Shaping an antibody Fv against a bacterial dehydrogenase

The target is a 3-hydroxyacyl-CoA dehydrogenase family protein from Lactobacillaceae, or possibly one domain of it. The site combines helices and loops, with charged residues lying beside nonpolar ones.

Target sequence: MLNTMLTPFLEDAAYLWGNDIVDAPTVDRTWMIGTGAPEGPFGIIDKVGLRTFYSIEQQRVADKPAYQPMLTKIKQMIDQQLLGIETGHGFYTYPDPAYLKPNFLS

Starting Fv: VH: QVQLVESGGGLVKPGGSLRLSCAASGFTISKSLMTWIRQAPGQGLEWVSYIFAGSGSAYYADSVKGRFTISRDNAKNSLFLQMNSLRVEDTAVYYCARVGSFVAWAVWGQGTTVTVSS VL: DIQMTQSPSSLSASVGDRVTITCRASQSIFFSLNWYQQKPGKAPKLLIYAADLLQSGVPSRFSGSGSGTDFTLTISSLQPEDFATYYCQQTFVLSRPTFGQGTRLEIK

Backbone model:
């Protein structure tokens, strides 16, 4: 099982992105600027792997309508083989993701 | 059904070359982050190289940079490690592995032995 | 490079014992720590990933804990098949994964 603190954090970020409230790079930028962290929640989802994250979230939010948009969007990414670091593409492209570039936080 | 099988190990003199192969079945190698790892006799594990899915960008440990080249042949669904200018300290069992969730190495081959000796 | 230091380097224990192996990173690696088991003549086997997530097919007597710099692998009740060498690995630096030196677990 994922760390109990990590999963809720990623889920909240995916909720915002899934409901088109904010795009993934903007969430990550805001988090990294505000906390000094070396990556944001979507960089972390790419490390976890979208298939693994999807499987966890299906069980957690199965009966919660507000979370279904993020599941749909994640499933679409999975169907395109955008699984994250393990496939070289997810929310970012690896090994040189946008959040590692000098101008990402500007 | 996911399997990795290494081959191409053997005895070679210092300064020589060898090419290791890793045949993959049950998944598409070009869509996975792949790695080589080695273990000298009686020693721990040492990461050797990554090749990234899609781009084919490669990373190397400092100990092998400039001498080893990781590559893949998508038609053969195979990973390779070209080892040049071999040294005695390159003597090890070499494993290939597929990288999965959380950059964890869940699928390993059985290993192939390289011995560099006069 | 992030140095991974395991303790102890070796230990002897009896079947049924509770065993704890530690791994310390030279800087914070968040949760990016994996544990592997290796038996003689065999490839390593993934036990734990992301510090505390159990790999499919691994017995529930294995557990992981920790974050940041200090991590622990626990075997709650040692079985005969658990005598092996255990390695931790950081994957926080994507271009430079590193392993601990290993902990050899022997039968007493």

All structures and outcomes here are computer predictions of binding, not measurements. Residues are numbered sequentially along each chain, without an antibody numbering scheme. Each variant is made from the best design so far, called the baseline, and compared with it.

1. Heavy-chain L33→F and F52→Q, with light-chain D52→E, rank far lower than the starting design. In the baseline, heavy-chain L33 makes a backbone hydrogen bond with target E86, heavy-chain F52 rests against target Y94 and P95, and light-chain D52 only grazes the target's N-terminus. The variant cannot be placed reliably on the target. Replacing an aromatic face with a polar amide is a plausible cost, but the three mutations are not separated.

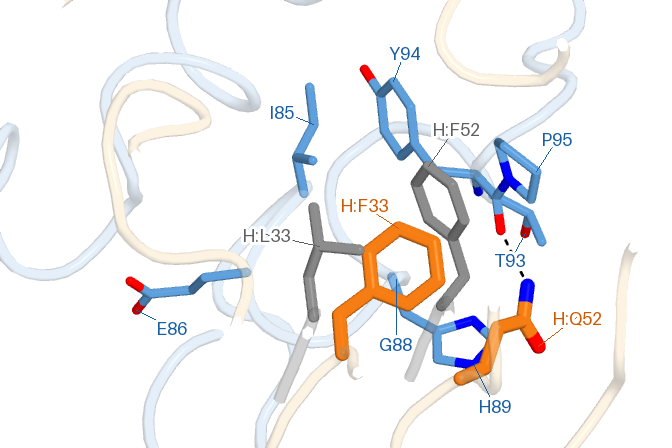
Heavy-chain L33→F and F52→Q near target I85, E86, Y94 and P95, with old side chains in gray, new ones in orange and target residues in blue. Only one of the repeated predictions is pictured each time, with dashes for its possible hydrogen bonds; the discussion ignores those that don't recur across predictions.

2. Heavy-chain G54→Y, with light-chain S32→D and F92→Y, is predicted to bind better, and this variant becomes the baseline. In CDR-H2, where glycine has no lasting contact, Y54 hydrogen-bonds to target R51 and lies against Q81 and T87. Light-chain D32 turns a hydrogen bond with target K47 into a salt bridge, despite the like charge of target E39 nearby. Light-chain Y92 stays on target P38, adds a hydrogen bond to its backbone and reaches L100. Elsewhere, heavy-chain F52 spreads onto target I85, T87 and G88, while heavy-chain L33 loses its backbone bond. Any of the three mutations could contribute to the gain.

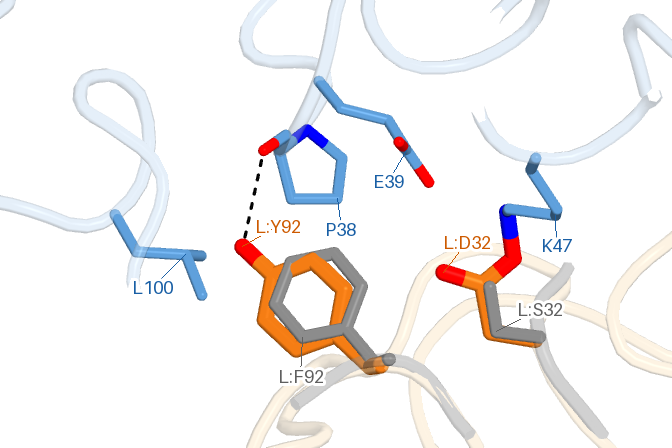
Light-chain F92→Y and S32→D beside target P38, E39, K47 and L100, with the old binder laid onto the new pose.

3. With heavy-chain F102→L alone, the design ranks higher, and the mutation is carried forward. This CDR-H3 residue keeps its backbone hydrogen bond to target K47 and its contact with V48, and now leans on K47 instead of L6. Light-chain S95 gains a hydrogen bond to target D96, while heavy-chain S101 and V103 lose their holds on target T52 and I85. Leucine may fit this helical surface more easily than a rigid ring, though the benefit could also come from the wider rearrangement.

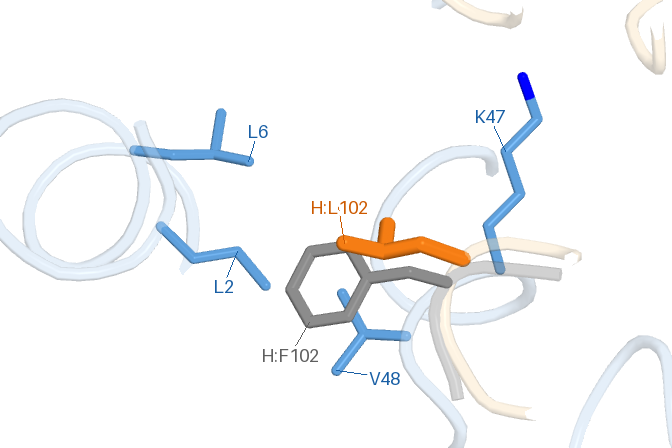
Heavy-chain F102→L among target L2, L6, K47 and V48.

4. Heavy-chain A53→L and V103→A, plus light-chain F31→I, are predicted to bind much worse. Heavy-chain A53 normally sits against target T87 and shares a backbone hydrogen bond with E86. Heavy-chain V103 is at the fringe of the interface, and light-chain F31 touches target I44. No dependable complex emerges, so crowding by leucine where the two backbones meet is only a possibility.

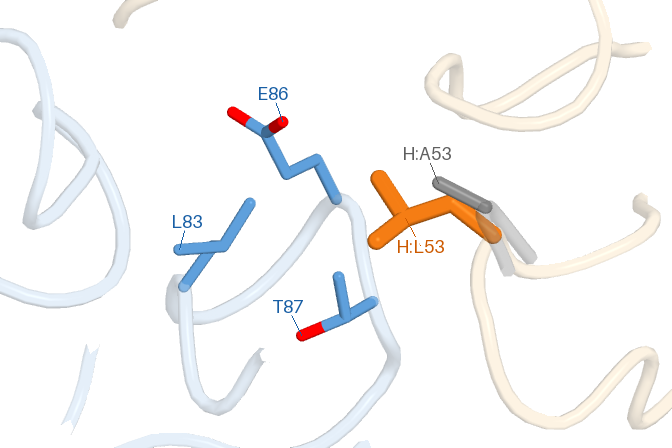
Heavy-chain A53→L near target L83, E86 and T87, overlaid on the baseline pose.

5. Combining heavy-chain F52→Q and S55→T with light-chain L94→T gives a variant that ranks far lower. Heavy-chain F52 and light-chain L94 jointly cover target I85, Y94 and P95 in the baseline, whereas heavy-chain S55 merely brushes target T87. The new binding geometry is uncertain. Making both partners of a largely nonpolar patch more polar probably removes favorable burial.

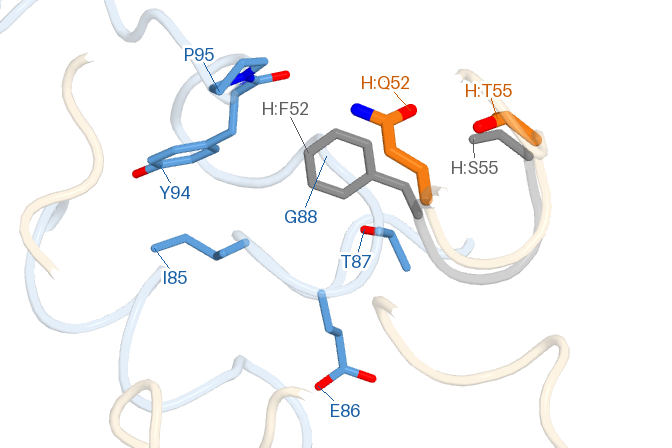
Heavy-chain F52→Q and S55→T, set on the baseline pose beside target I85, T87, G88, Y94 and P95.

6. Heavy-chain L102→N, with light-chain F30→I and D52→S, is predicted to bind far worse. Heavy-chain N102 retains the backbone bond to target K47 and the contact with V48, but no longer nestles against K47. Light-chain I30 keeps target P38 and E39 and loses I44, while light-chain position 52 has no stable contact in either form. The loss of nonpolar contact at two places is the likeliest explanation, and the surviving backbone bond does not offset it.

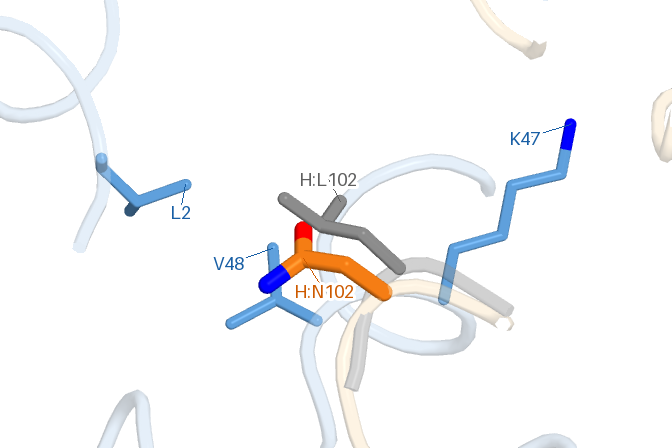
Heavy-chain L102→N next to target L2, K47 and V48.

7. A variant carrying heavy-chain A53→R and S101→M and light-chain F31→Y ranks much lower. Heavy-chain R53 keeps alanine's contacts, reaches target L83 and forms a salt bridge with E86, but it also approaches the positive target R51. Heavy-chain M101 trades a hydrogen bond to the backbone of target V48 for simple packing, and light-chain Y31 loses target I44. These costs seem to outweigh the new salt bridge, a reminder to judge an added charge against all its neighbors.

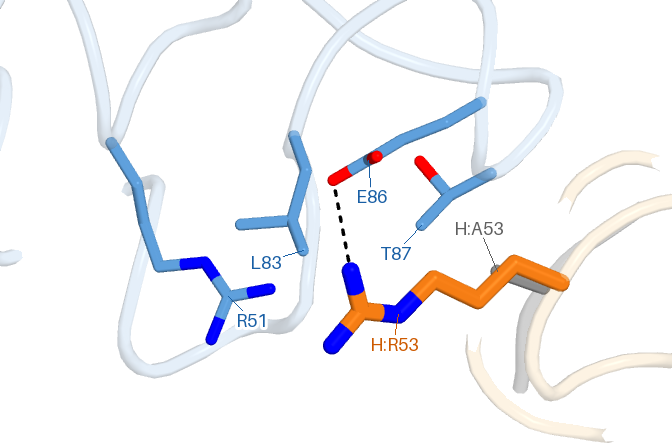
Heavy-chain A53→R among target R51, L83, E86 and T87.

8. Heavy-chain F52→L, together with light-chain Y92→E and L94→V, ranks far below the baseline. The original heavy-chain F52 and light-chain L94 share the patch around target I85 and P95, and light-chain Y92 covers target P38 and L100. With no trustworthy model of the new complex, the cause is open. Smaller side chains may underfill the patch, and glutamate would bring a negative charge toward target E39.

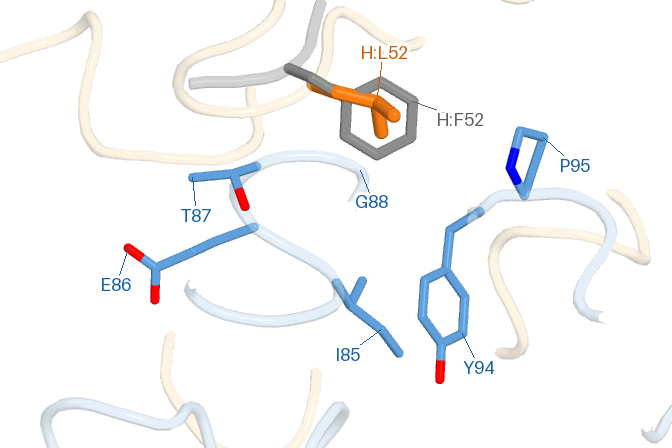
Heavy-chain F52→L superimposed on the baseline pose, with target I85, T87, G88, Y94 and P95.

9. Light-chain F31→L, A50→G and L94→K make predicted binding much worse. Beforehand, light-chain F31 meets target I44, light-chain A50 has no consistent partner, and light-chain L94 lies on target I85, Y94 and P95. The variant finds no well-defined position. Burying lysine's charge in that patch would be costly, although the other mutations may share the blame.

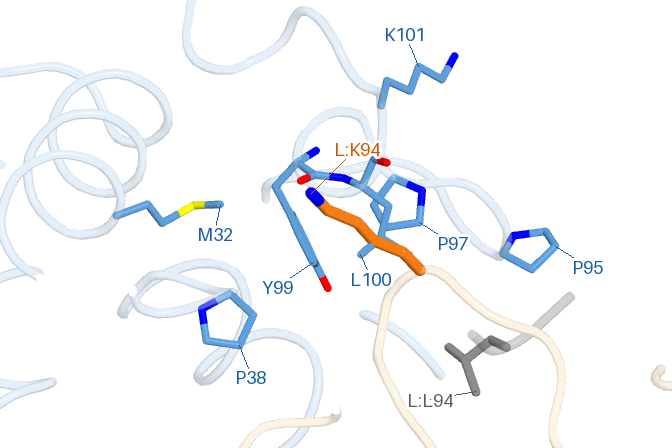
Light-chain L94→K placed on the baseline pose, near target P38, P95, Y99 and L100.

10. On its own, light-chain D32→Y ranks far lower. The aspartate in CDR-L1 forms the salt bridge with target K47, and with tyrosine the Fv no longer settles convincingly on the site. The starting design forms an interface with serine here, so lost charge may be only part of the explanation. The ring is probably also too bulky for the space beside the lysine.

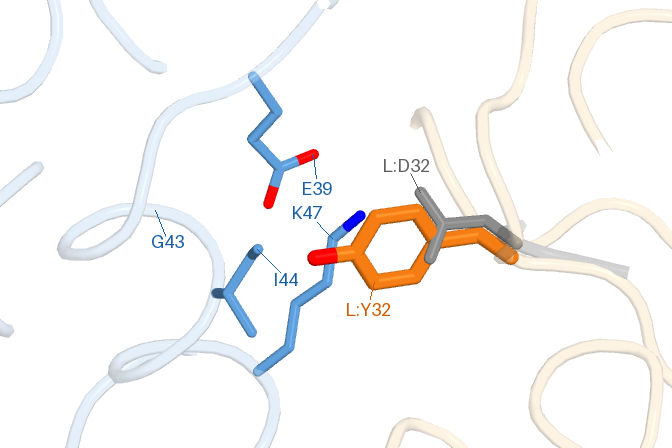
Light-chain D32→Y laid onto the baseline pose beside target E39, G43, I44 and K47.

11. Heavy-chain S101→D, with light-chain Y92→F and P97→V, ranks higher, and all three mutations enter the baseline. In place of serine's bond to the backbone of target V48, heavy-chain D101 rests against V48 and hydrogen-bonds to T52, although the acidic target E86 is close. Light-chain F92 gives up the hydrogen bond to target P38 but contacts P38, E39 and L100, suggesting that the hydroxyl is dispensable. Light-chain position 97 has no persistent target contact before or after, so any effect is presumably indirect. Light-chain F31 also gains target K47, while light-chain L94 loses target Y94. The contacts do not single out a cause.

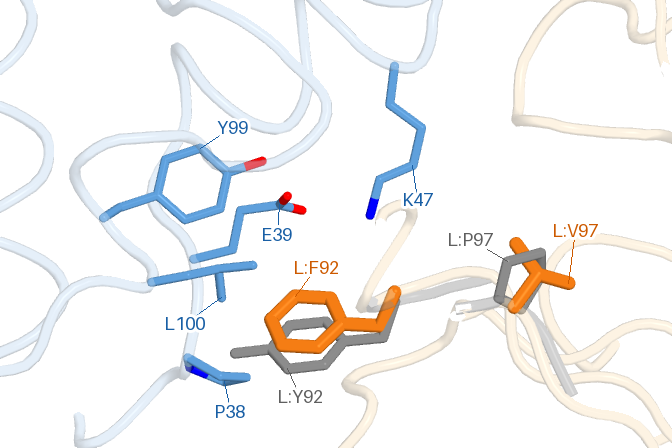
Light-chain Y92→F and P97→V, shown with target P38, E39, K47 and L100.

12. Heavy-chain Y50→Q, D101→S and L102→N are predicted to bind far worse. In the baseline, heavy-chain Y50 skims target P95, while the two CDR-H3 residues hold target K47, V48 and T52. The variant's contacts cannot be assigned with confidence. Serine at 101 serves in earlier baselines, whereas asparagine at 102 also appears in variant 6, so suspicion falls on the loss of leucine, without proof.

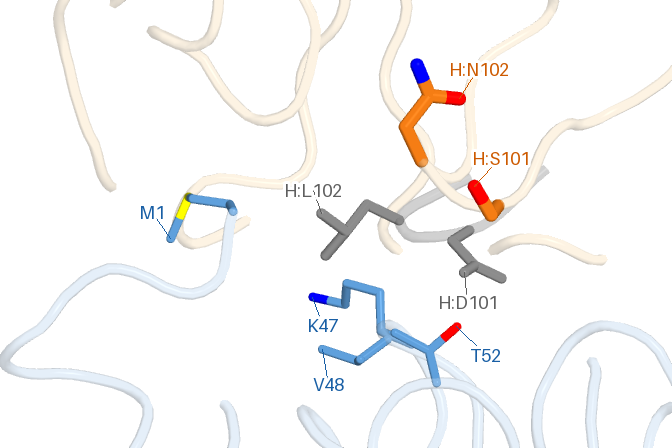
Heavy-chain D101→S and L102→N on the baseline pose, near target K47, V48 and T52.

13. Heavy-chain L33→F leaves the ranking about level, and the baseline keeps leucine. Phenylalanine preserves this CDR-H1 position's contact with target E86 and adds I85, without an evident benefit. Its tolerance here hints that the other mutations drive the drop in variant 1, though the background differs.

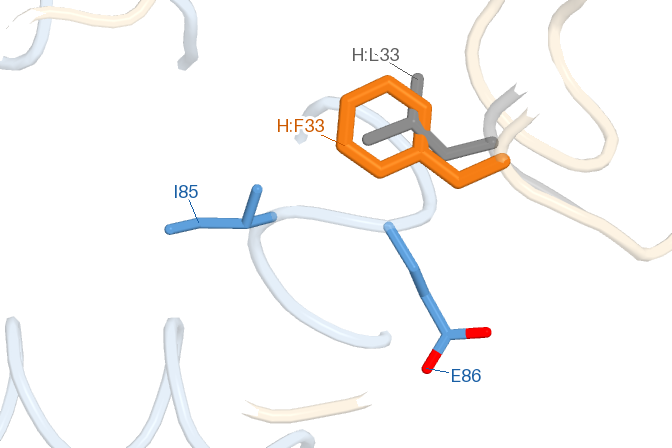
Heavy-chain L33→F beside target I85 and E86.

14. With light-chain F92→P, the design ranks far lower. The phenylalanine in CDR-L3 spans target P38, E39 and L100, and the proline variant yields no reliable arrangement. Proline both removes the broad ring and constrains the backbone, so lost packing and a reshaped loop are each plausible.

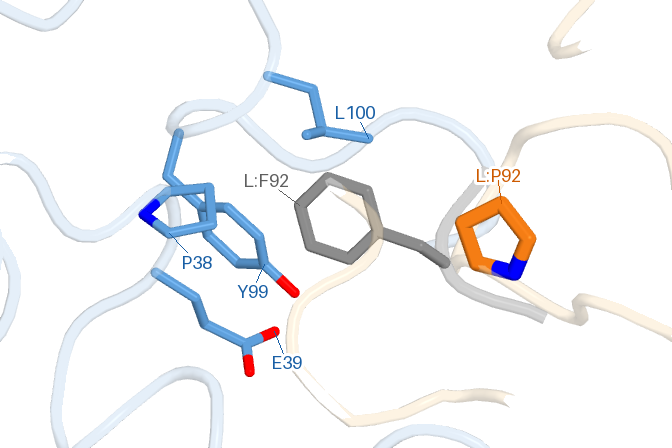
Light-chain F92→P overlaid on the baseline pose, with target P38, E39, Y99 and L100.

15. Heavy-chain L33→Y, with light-chain F92→N and L94→W, is predicted to bind much worse. In the baseline these positions meet target E86, the P38 and L100 surface, and I85 and P95, respectively. How the variant sits is unresolved. Since heavy-chain position 33 accepts phenylalanine, the likelier causes are in the light chain, where asparagine removes a ring and tryptophan may overfill leucine's space.

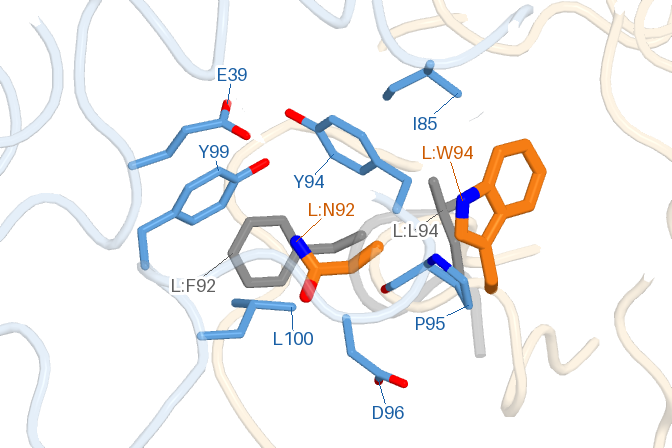
Light-chain L94→W and F92→N set on the baseline pose, near target E39, I85, P95 and L100.

The best design overall is variant 11, which ranks far higher than the start and has a confidently predicted interface. It carries heavy-chain G54→Y, S101→D and F102→L and light-chain S32→D and P97→V, with light-chain position 92 back at its original phenylalanine.

Final Fv: VH: QVQLVESGGGLVKPGGSLRLSCAASGFTISKSLMTWIRQAPGQGLEWVSYIFAYSGSAYYADSVKGRFTISRDNAKNSLFLQMNSLRVEDTAVYYCARVGDLVAWAVWGQGTTVTVSS VL: DIQMTQSPSSLSASVGDRVTITCRASQSIFFDLNWYQQKPGKAPKLLIYAADLLQSGVPSRFSGSGSGTDFTLTISSLQPEDFATYYCQQTFVLSRVTFGQGTRLEIK

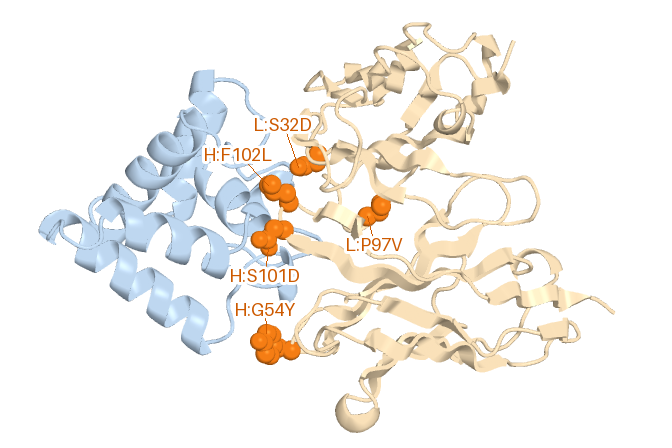
The whole final complex, with the target in pale blue, the binder in pale orange and side chains that differ from the start as orange spheres.

Over the target's I85 and P95 patch, the predictions favor nonpolar cover from an aromatic ring at heavy-chain 52 and leucine at light-chain 94. Next to it, they favor a small heavy-chain A53 bonded to the backbone of target E86, and heavy-chain Y54 reaching target R51. Target K47 is best served by a compact acid at light-chain 32 and by leucine at heavy-chain 102, which combines packing with a backbone hydrogen bond. A short polar residue at heavy-chain 101 suits target V48 and T52, and an aromatic ring at light-chain 92 suits target P38 and L100.

The clearest things to avoid are tyrosine at light-chain 32 and proline at light-chain 92, each of which sharply worsens predicted binding by itself. With less certainty, because the mutations come in groups, the predictions also disfavor bulky residues at heavy-chain 53 and polar or charged replacements for the hydrophobic side chains at heavy-chain 52 and 102 and light-chain 94, or for the ring at light-chain 92.